Editing a nanobody against a shark Gag P30 domain protein

The target was a core shell Gag P30 domain-containing protein from Chiloscyllium punctatum, possibly just one domain of it: MVILGIKEAAPRSQNFVKSFEVRQEKDETPSAFLKRLKEATRKYSGMDPDNPLAEGLLKVQFVTKSWPDIQKKLQKLDGWSERQMEELLREAQKVYVKRED

The starting binder was a 121-residue nanobody: QVQLQESGGGLVQAGGSLRLSCAASGTISSINIMGWYRQAPGKEREFVAAIFNLGVRTYADSVKGRFTISRDNAKNTVYLQMNSLKPEDTAVYYCAVPDVDLRRNTAGIYWGQGTQVTVSS

The two are predicted to dock like this:
Amino acid sequence: MVILGIKEAAPRSQNFVKSFEVRQEKDETPSAFLKRLKEATRKYSGMDPDNPLAEGLLKVQFVTKSWPDIQKKLQKLDGWSERQMEELLREAQKVYVKRED
Amino acid sequence: QVQLQESGGGLVQAGGSLRLSCAASGTISSINIMGWYRQAPGKEREFVAAIFNLGVRTYADSVKGRFTISRDNAKNTVYLQMNSLKPEDTAVYYCAVPDVDLRRNTAGIYWGQGTQVTVSS
């Protein structure tokens, strides 16, 4: 959908840009954040979150839009771009839970 | 604005390989996504593969394991290595670059002119 023809891009492009405005809130769990990202992608781009293009976008947004401590952890993972979203979510949860230690 | 130039198409026998290239020039997008779509006669344009900033790659199920997308950031060029080609892969292949500019709050898609890939049985 994001790669559709230019004549379809203007209304979908403006909606698509709004999906990039979603950022994790400090006390939001990583699972809740991922859910909001999926909802924003569906709402603003019209893509099914299971679509391969949507999956790639979600992974990038999850890693780059998480709260700074989680973002730092995820970007330091060797080969994170090739890891499954489930693994990235597990690593994010480890950071989130440890904040109280 | 982004200009896209595809190359590398041609005629190849089933089982063969081709490597497509797409060079991009123009304004740099903060979301650096490049991809390939294809359209066979009488069919809708369909997704093939995309490569995202930071190296994330996605593929359509129909090409997984046979096609590999890669990018040379220094040259702003994306490649599609197509192996084990089948007659079903016959199509015009289009390079596509989403243009997402968060500073201007605009988004769009730039398409190349397309390159023909024909796979004979």

The site was largely helical and hydrophobic. The nanobody's CDR2 loop lay across the target's Pro52 to Val60 and reached Trp80, while CDR1 and CDR3 met the target's Phe16, Val17 and Phe20. Nothing was measured in a lab: every structure and outcome here was computed.

Numbering runs sequentially along each chain, without an antibody scheme. Edited residues are always the nanobody's, and the residues they touch are the target's. Each mutant was built on, and compared with, the best design so far.

The first mutant combined Phe52 to Leu, Val56 to Ala and Tyr110 to Leu. In CDR2, Phe52 had rested on Leu53, Gly56, Leu57 and Val60, and Val56 on Gly56, Lys59, Val60, Trp80 and Ser81; in CDR3, Tyr110 had grazed Ile6. Predicted affinity was far lower, and no reliable pose emerged. Shrinking both CDR2 side chains may have hollowed out the interface.

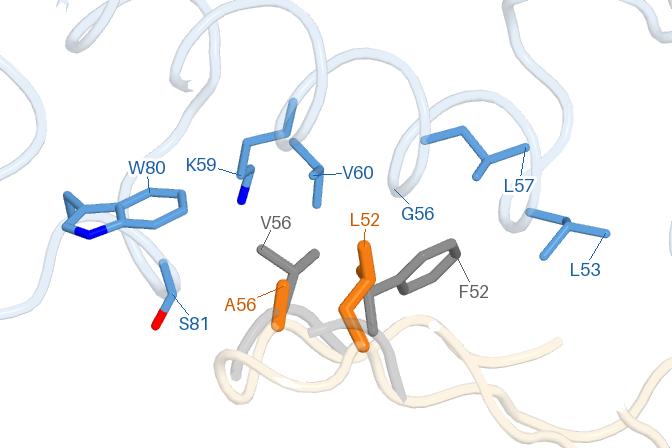
Val56 to Ala and Phe52 to Leu, overlaid on the earlier pose near the target's Leu53, Val60 and Trp80, with old side chains gray, new ones orange and target residues blue. Only one of the repeated predictions is pictured each time, with dashes for its possible hydrogen bonds; the text follows the consensus of the predictions, so the two can differ.

Next came Phe52 to Ala, with Thr106 to Ile and Ile109 to Tyr, CDR3 positions that had brushed Val17 and Ile6 respectively. The calculation disfavored this mutant and could not place it with confidence. Alanine's methyl group probably could not cover the surface the ring had.

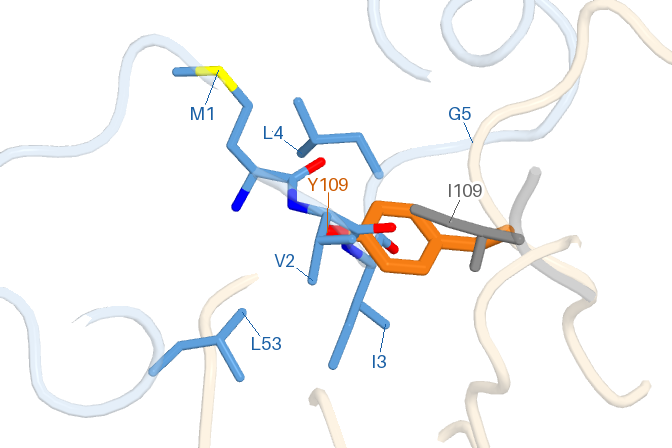
Ile109 to Tyr, overlaid on the earlier pose near the target's Ile3, Leu4 and Gly5.

Phe52 to Met was paired with Leu102 to Lys and Gly108 to Phe. In CDR3, Leu102 had leaned on Val17 and Gly108 had skimmed Ala9. The set was predicted to be damaging, and its pose was uncertain. Methionine is hydrophobic but flexible, perhaps a poor substitute for a rigid ring.

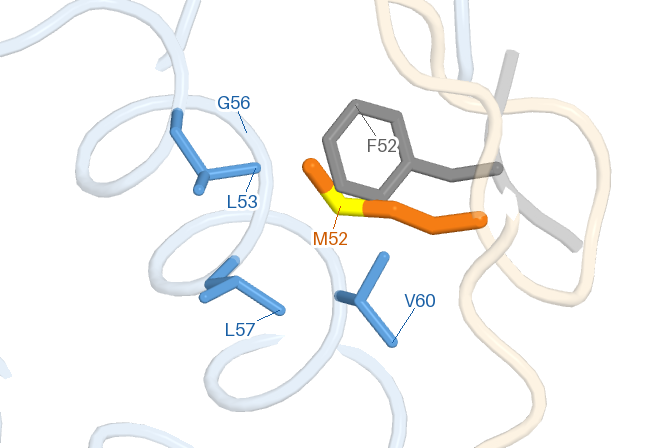
Phe52 to Met beside the target's Leu53, Gly56, Leu57 and Val60.

Arg57 to His and Tyr110 to Met changed residues that had only light contact, with Glu82 and Ile6 respectively. Affinity was expected to fall sharply, and the binding mode was unresolved. Such marginal contacts do not explain the size of the loss.

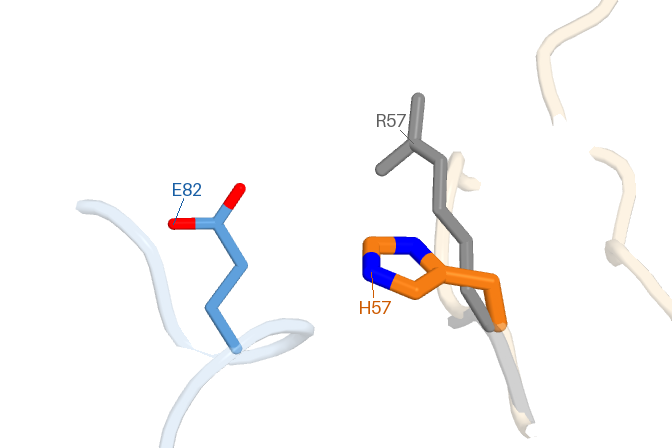
Arg57 to His, overlaid on the earlier pose near the target's Glu82.

Another mutant took Phe52 to Asn, Asn53 to Arg and Leu102 to Gln. Asn53 had just reached Val60, part of the patch under Phe52, and Leu102 had lain against Val17. Predicted affinity was lower, with no dependable pose. Polar groups are costly to bury against hydrocarbon, which may have been the trouble.

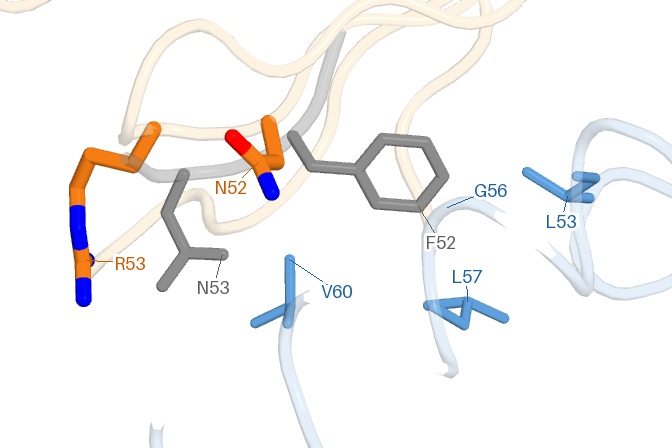
Phe52 to Asn and Asn53 to Arg, overlaid on the earlier pose near the target's Leu53, Leu57 and Val60.

Leu54 to Tyr, Val56 to Phe and Thr58 to Pro all fell in CDR2. Leu54 and Val56 had both touched Trp80, while Thr58 had sat against Pro52 and hydrogen-bonded to its backbone. The calculation disfavored the trio and left its position unclear. The rings may have crowded the site, and proline cannot donate a hydrogen bond.

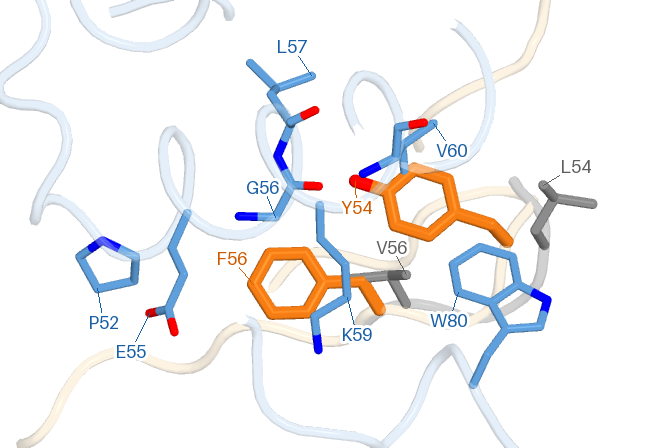
Leu54 to Tyr and Val56 to Phe, overlaid on the earlier pose near the target's Lys59, Val60 and Trp80.

Leu54 to Arg came with Pro98 to Lys and Val100 to Thr in CDR3. Leu54 had lain on Trp80 and Val100 on Phe16, Val17 and Phe20; Pro98 had no steady partner. The edits were predicted to be severely damaging, and no trustworthy complex formed. All brought charge or polarity toward hydrophobic surfaces, a plausible cause.

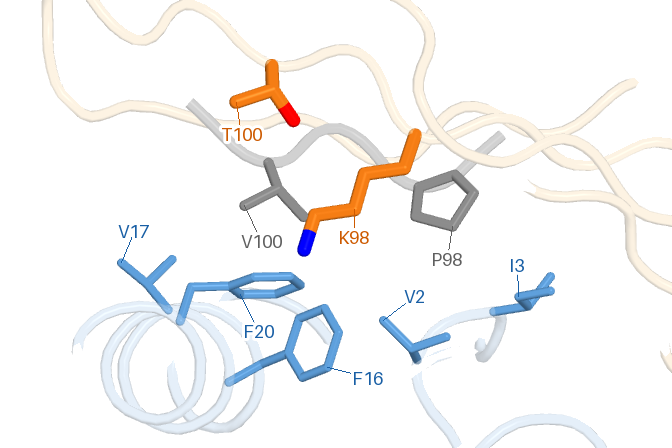
Pro98 to Lys and Val100 to Thr, overlaid on the earlier pose near the target's Phe16, Val17 and Phe20.

Gly55 to Asp altered a CDR2 residue that had grazed Ser81, and Val100 to Ile the residue facing Phe16, Val17 and Phe20. The calculation favored the pair, and both were carried forward. Asp55 only brushed Ser81 and Glu82, while Ile100 stayed against both phenylalanines but no longer packed against Val17. Its extra carbon may have fitted the rings better, though neither edit was tested alone.

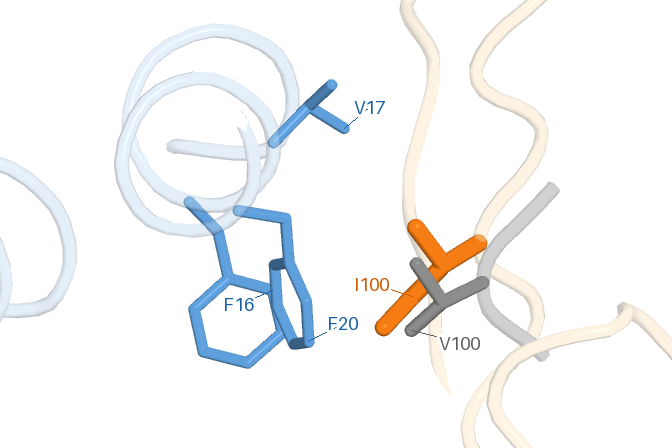
Val100 to Ile beside the target's Phe16, Val17 and Phe20.

Ile31 to Phe enlarged a CDR1 contact with Phe20, and Thr58 to Leu replaced the hydrogen-bond partner of Pro52. The mutant was expected to reduce affinity. Phe31 kept Phe20 and reached Leu57, but Leu58 met Pro52 without the hydrogen bond. The nanobody's Val56 and Gln113 also lost the target's Gly56 and Ile3 respectively. The missing bond may have outweighed the added packing.

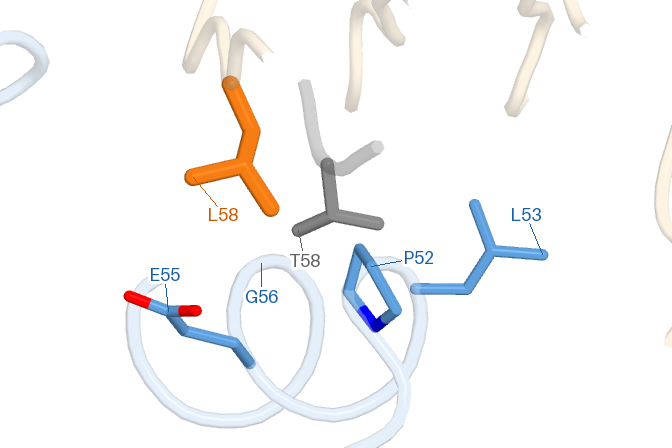
Thr58 to Leu beside the target's Pro52, Leu53 and Gly56.

Ile31 to Leu, Ile33 to Val and Leu102 to Arg followed. Ile31 had rested on Phe20, its CDR1 neighbor Ile33 had skimmed Leu57, and Leu102 had met Val17. The edits were predicted to be tolerated, with no real gain, and were not kept. The pose shifted: Leu31 touched Phe16 as well as Phe20, Val33 and Arg102 had no stable partners, and contacts with the target's Leu4, Lys7 and Glu8 disappeared. Leu102 therefore looked dispensable.

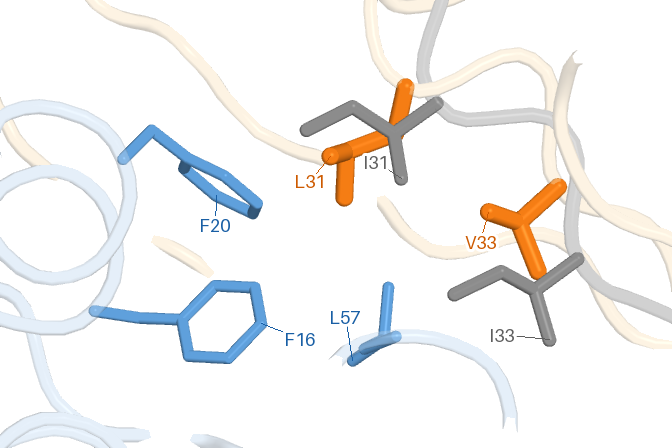
Ile31 to Leu and Ile33 to Val beside the target's Phe16, Phe20 and Leu57.

Thr58 to Asn again changed the residue bonded to Pro52, this time with Asn105 to Ile, where CDR3 had touched Val17. Predicted affinity dropped steeply, and the pose was unreliable. Asparagine can donate a hydrogen bond, but perhaps not with threonine's geometry; Ile105 could also have been responsible.

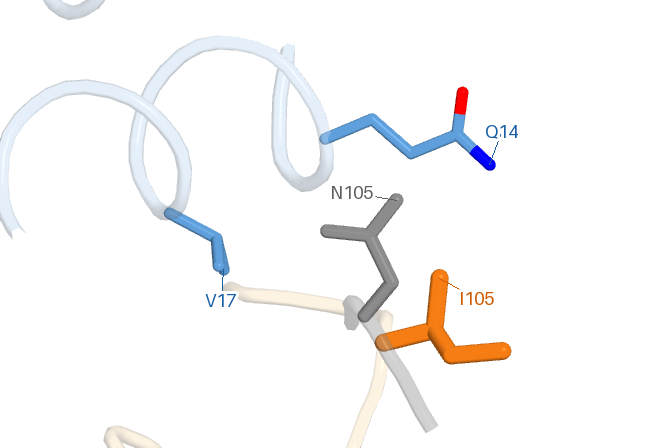
Asn105 to Ile, overlaid on the earlier pose near the target's Gln14 and Val17.

Phe52 to Trp and Leu102 to Tyr put larger aromatics where the old residues had met Leu53, Gly56 and Leu57, and Val17, respectively. The calculation strongly disfavored them and settled on no convincing pose. Tryptophan may have been too bulky to lie against this helix.

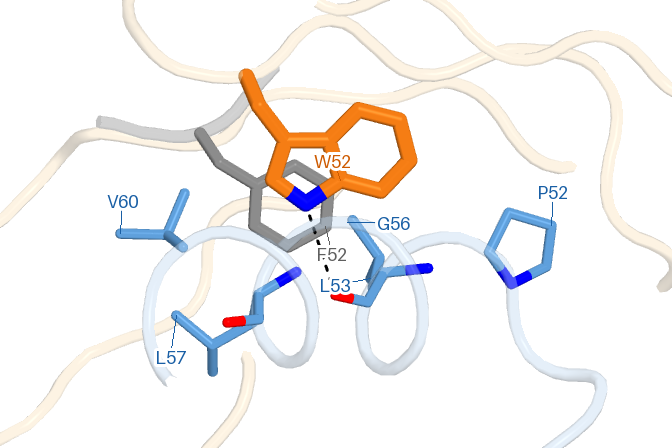
Phe52 to Trp beside the target's Leu53, Gly56, Leu57 and Val60.

Leu54 to Asp changed a contact with Trp80, and Tyr59 to Leu a glancing CDR2 contact with Pro52. This mutant was expected to reduce affinity greatly and could not be placed reliably. A carboxylate probably suited the tryptophan surface poorly.

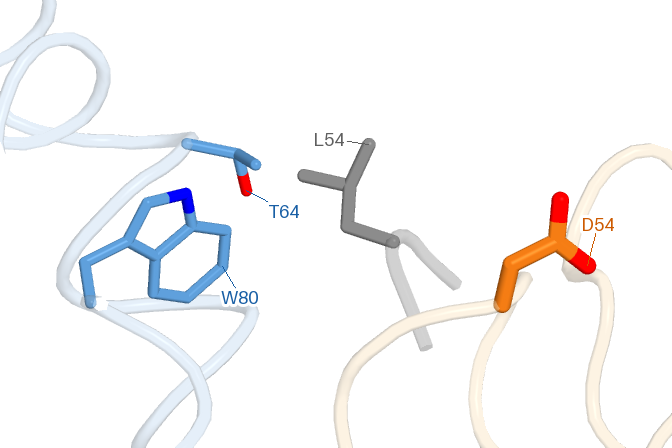
Leu54 to Asp, overlaid on the earlier pose near the target's Thr64 and Trp80.

Pro98 to Leu and Asn105 to Lys were made together. Pro98 had no lasting contact, and Asn105 had rested on Val17. The pair was predicted to be advantageous and became the best design so far. Leu98 packed against Ile6 and Phe16, and Lys105 formed a salt bridge with Glu21. Either could have offset the accompanying loss of contacts with the target's Leu4, Lys7 and Glu8.

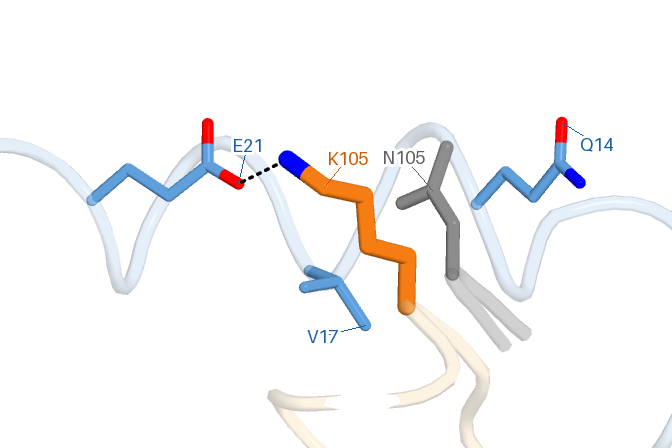
Asn105 to Lys beside the target's Gln14, Val17 and Glu21.

Ile33 to Asn and Phe52 to Asn replaced a light contact with Leu53 and the ring covering Leu53, Gly56, Leu57 and Val60. Predicted affinity was much lower, without a credible pose. Again, amides were probably a poor match for this greasy patch.

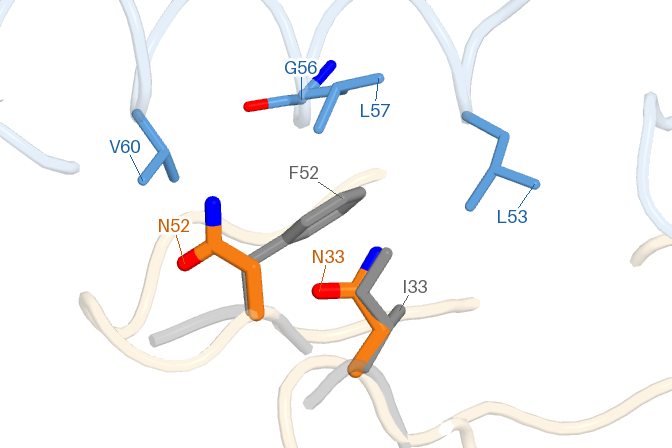
Phe52 to Asn and Ile33 to Asn, overlaid on the earlier pose near the target's Leu53, Leu57 and Val60.

Phe52 to Ile tried a branched side chain on that same patch, alongside Thr106 to Ile, where threonine had brushed Ser13 and Val17. The mutant was predicted to be highly damaging. Ile52 kept Gly56, Leu57 and Val60 but lost Leu53, which the nanobody's Thr58 picked up, and Ile106 only grazed Val17. These modest changes do not fully explain the drop, though the flat ring's fit may have mattered.

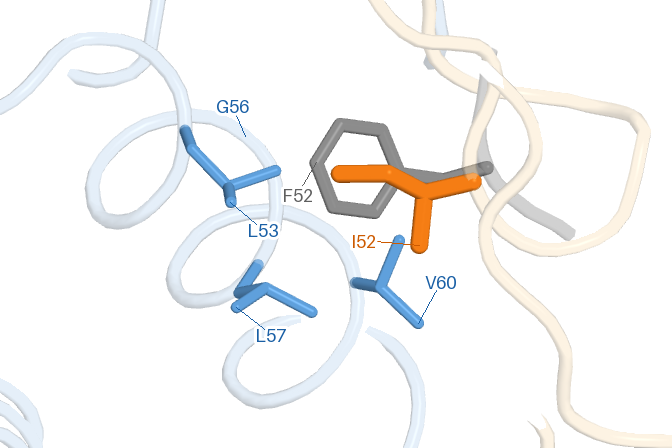
Phe52 to Ile beside the target's Leu53, Gly56, Leu57 and Val60.

Ile33 to Val was combined with Lys105 to Asn and Ala107 to Thr. Ile33 had skimmed Leu53, Lys105 had paired with Glu21, and Ala107 in CDR3 had lightly touched Ser13, Phe16 and Val17. The set was expected to enhance affinity and was kept. Val33 brushed Leu53 and Leu57, Thr107 packed against Phe16, and the nanobody's Asn105 and Leu102 regained Val17, although its Phe52 lost Val60. The salt bridge was apparently unnecessary, and closer CDR3 packing may have supplied the gain.

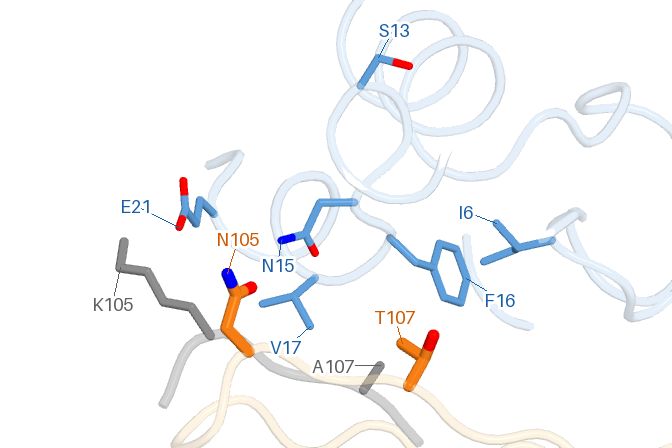
Ala107 to Thr and Lys105 to Asn beside the target's Phe16, Val17 and Glu21.

That mutant was the best overall, with a confidently modelled interface and far higher predicted affinity than the start. It carried Ile33 to Val, Gly55 to Asp, Pro98 to Leu, Val100 to Ile and Ala107 to Thr: QVQLQESGGGLVQAGGSLRLSCAASGTISSINVMGWYRQAPGKEREFVAAIFNLDVRTYADSVKGRFTISRDNAKNTVYLQMNSLKPEDTAVYYCAVLDIDLRRNTTGIYWGQGTQVTVSS

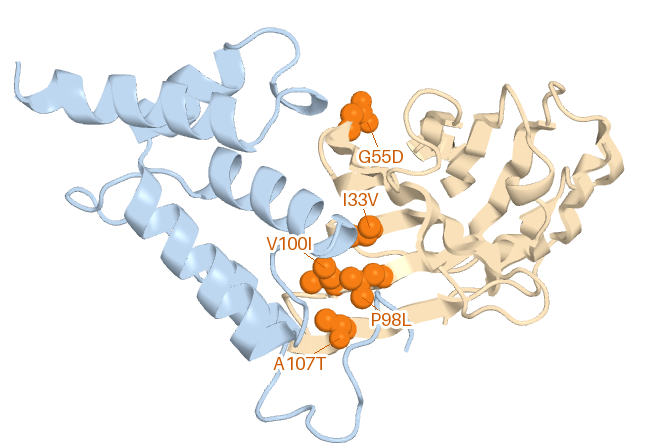
The whole final complex, with the target pale blue, the binder pale orange and side chains that differ from the start as orange spheres.

Since edits always came in groups, the lessons for single positions are inferences. In CDR2, the predictions favor keeping Phe52 over the target's Leu53, Gly56 and Leu57, medium-sized aliphatic side chains at 54 and 56 against its Trp80, and Thr58 hydrogen-bonded to the backbone of its Pro52. Every mutant that changed one of these was disfavored.

Around the target's Phe16, Val17 and Phe20, the predictions favor aliphatic packing from the nanobody's Ile31, Leu98 and Ile100, with Thr107 alongside. The nanobody's Leu98, Ile109 and framework Tyr37 also met the target's Leu4, and its Phe47 met Pro52. The calculation suggests avoiding polar or charged side chains at nanobody positions 52, 54, 98 and 100, and larger rings at 52, 54 and 56. Charge appeared acceptable at the more peripheral positions 55, 102 and 105.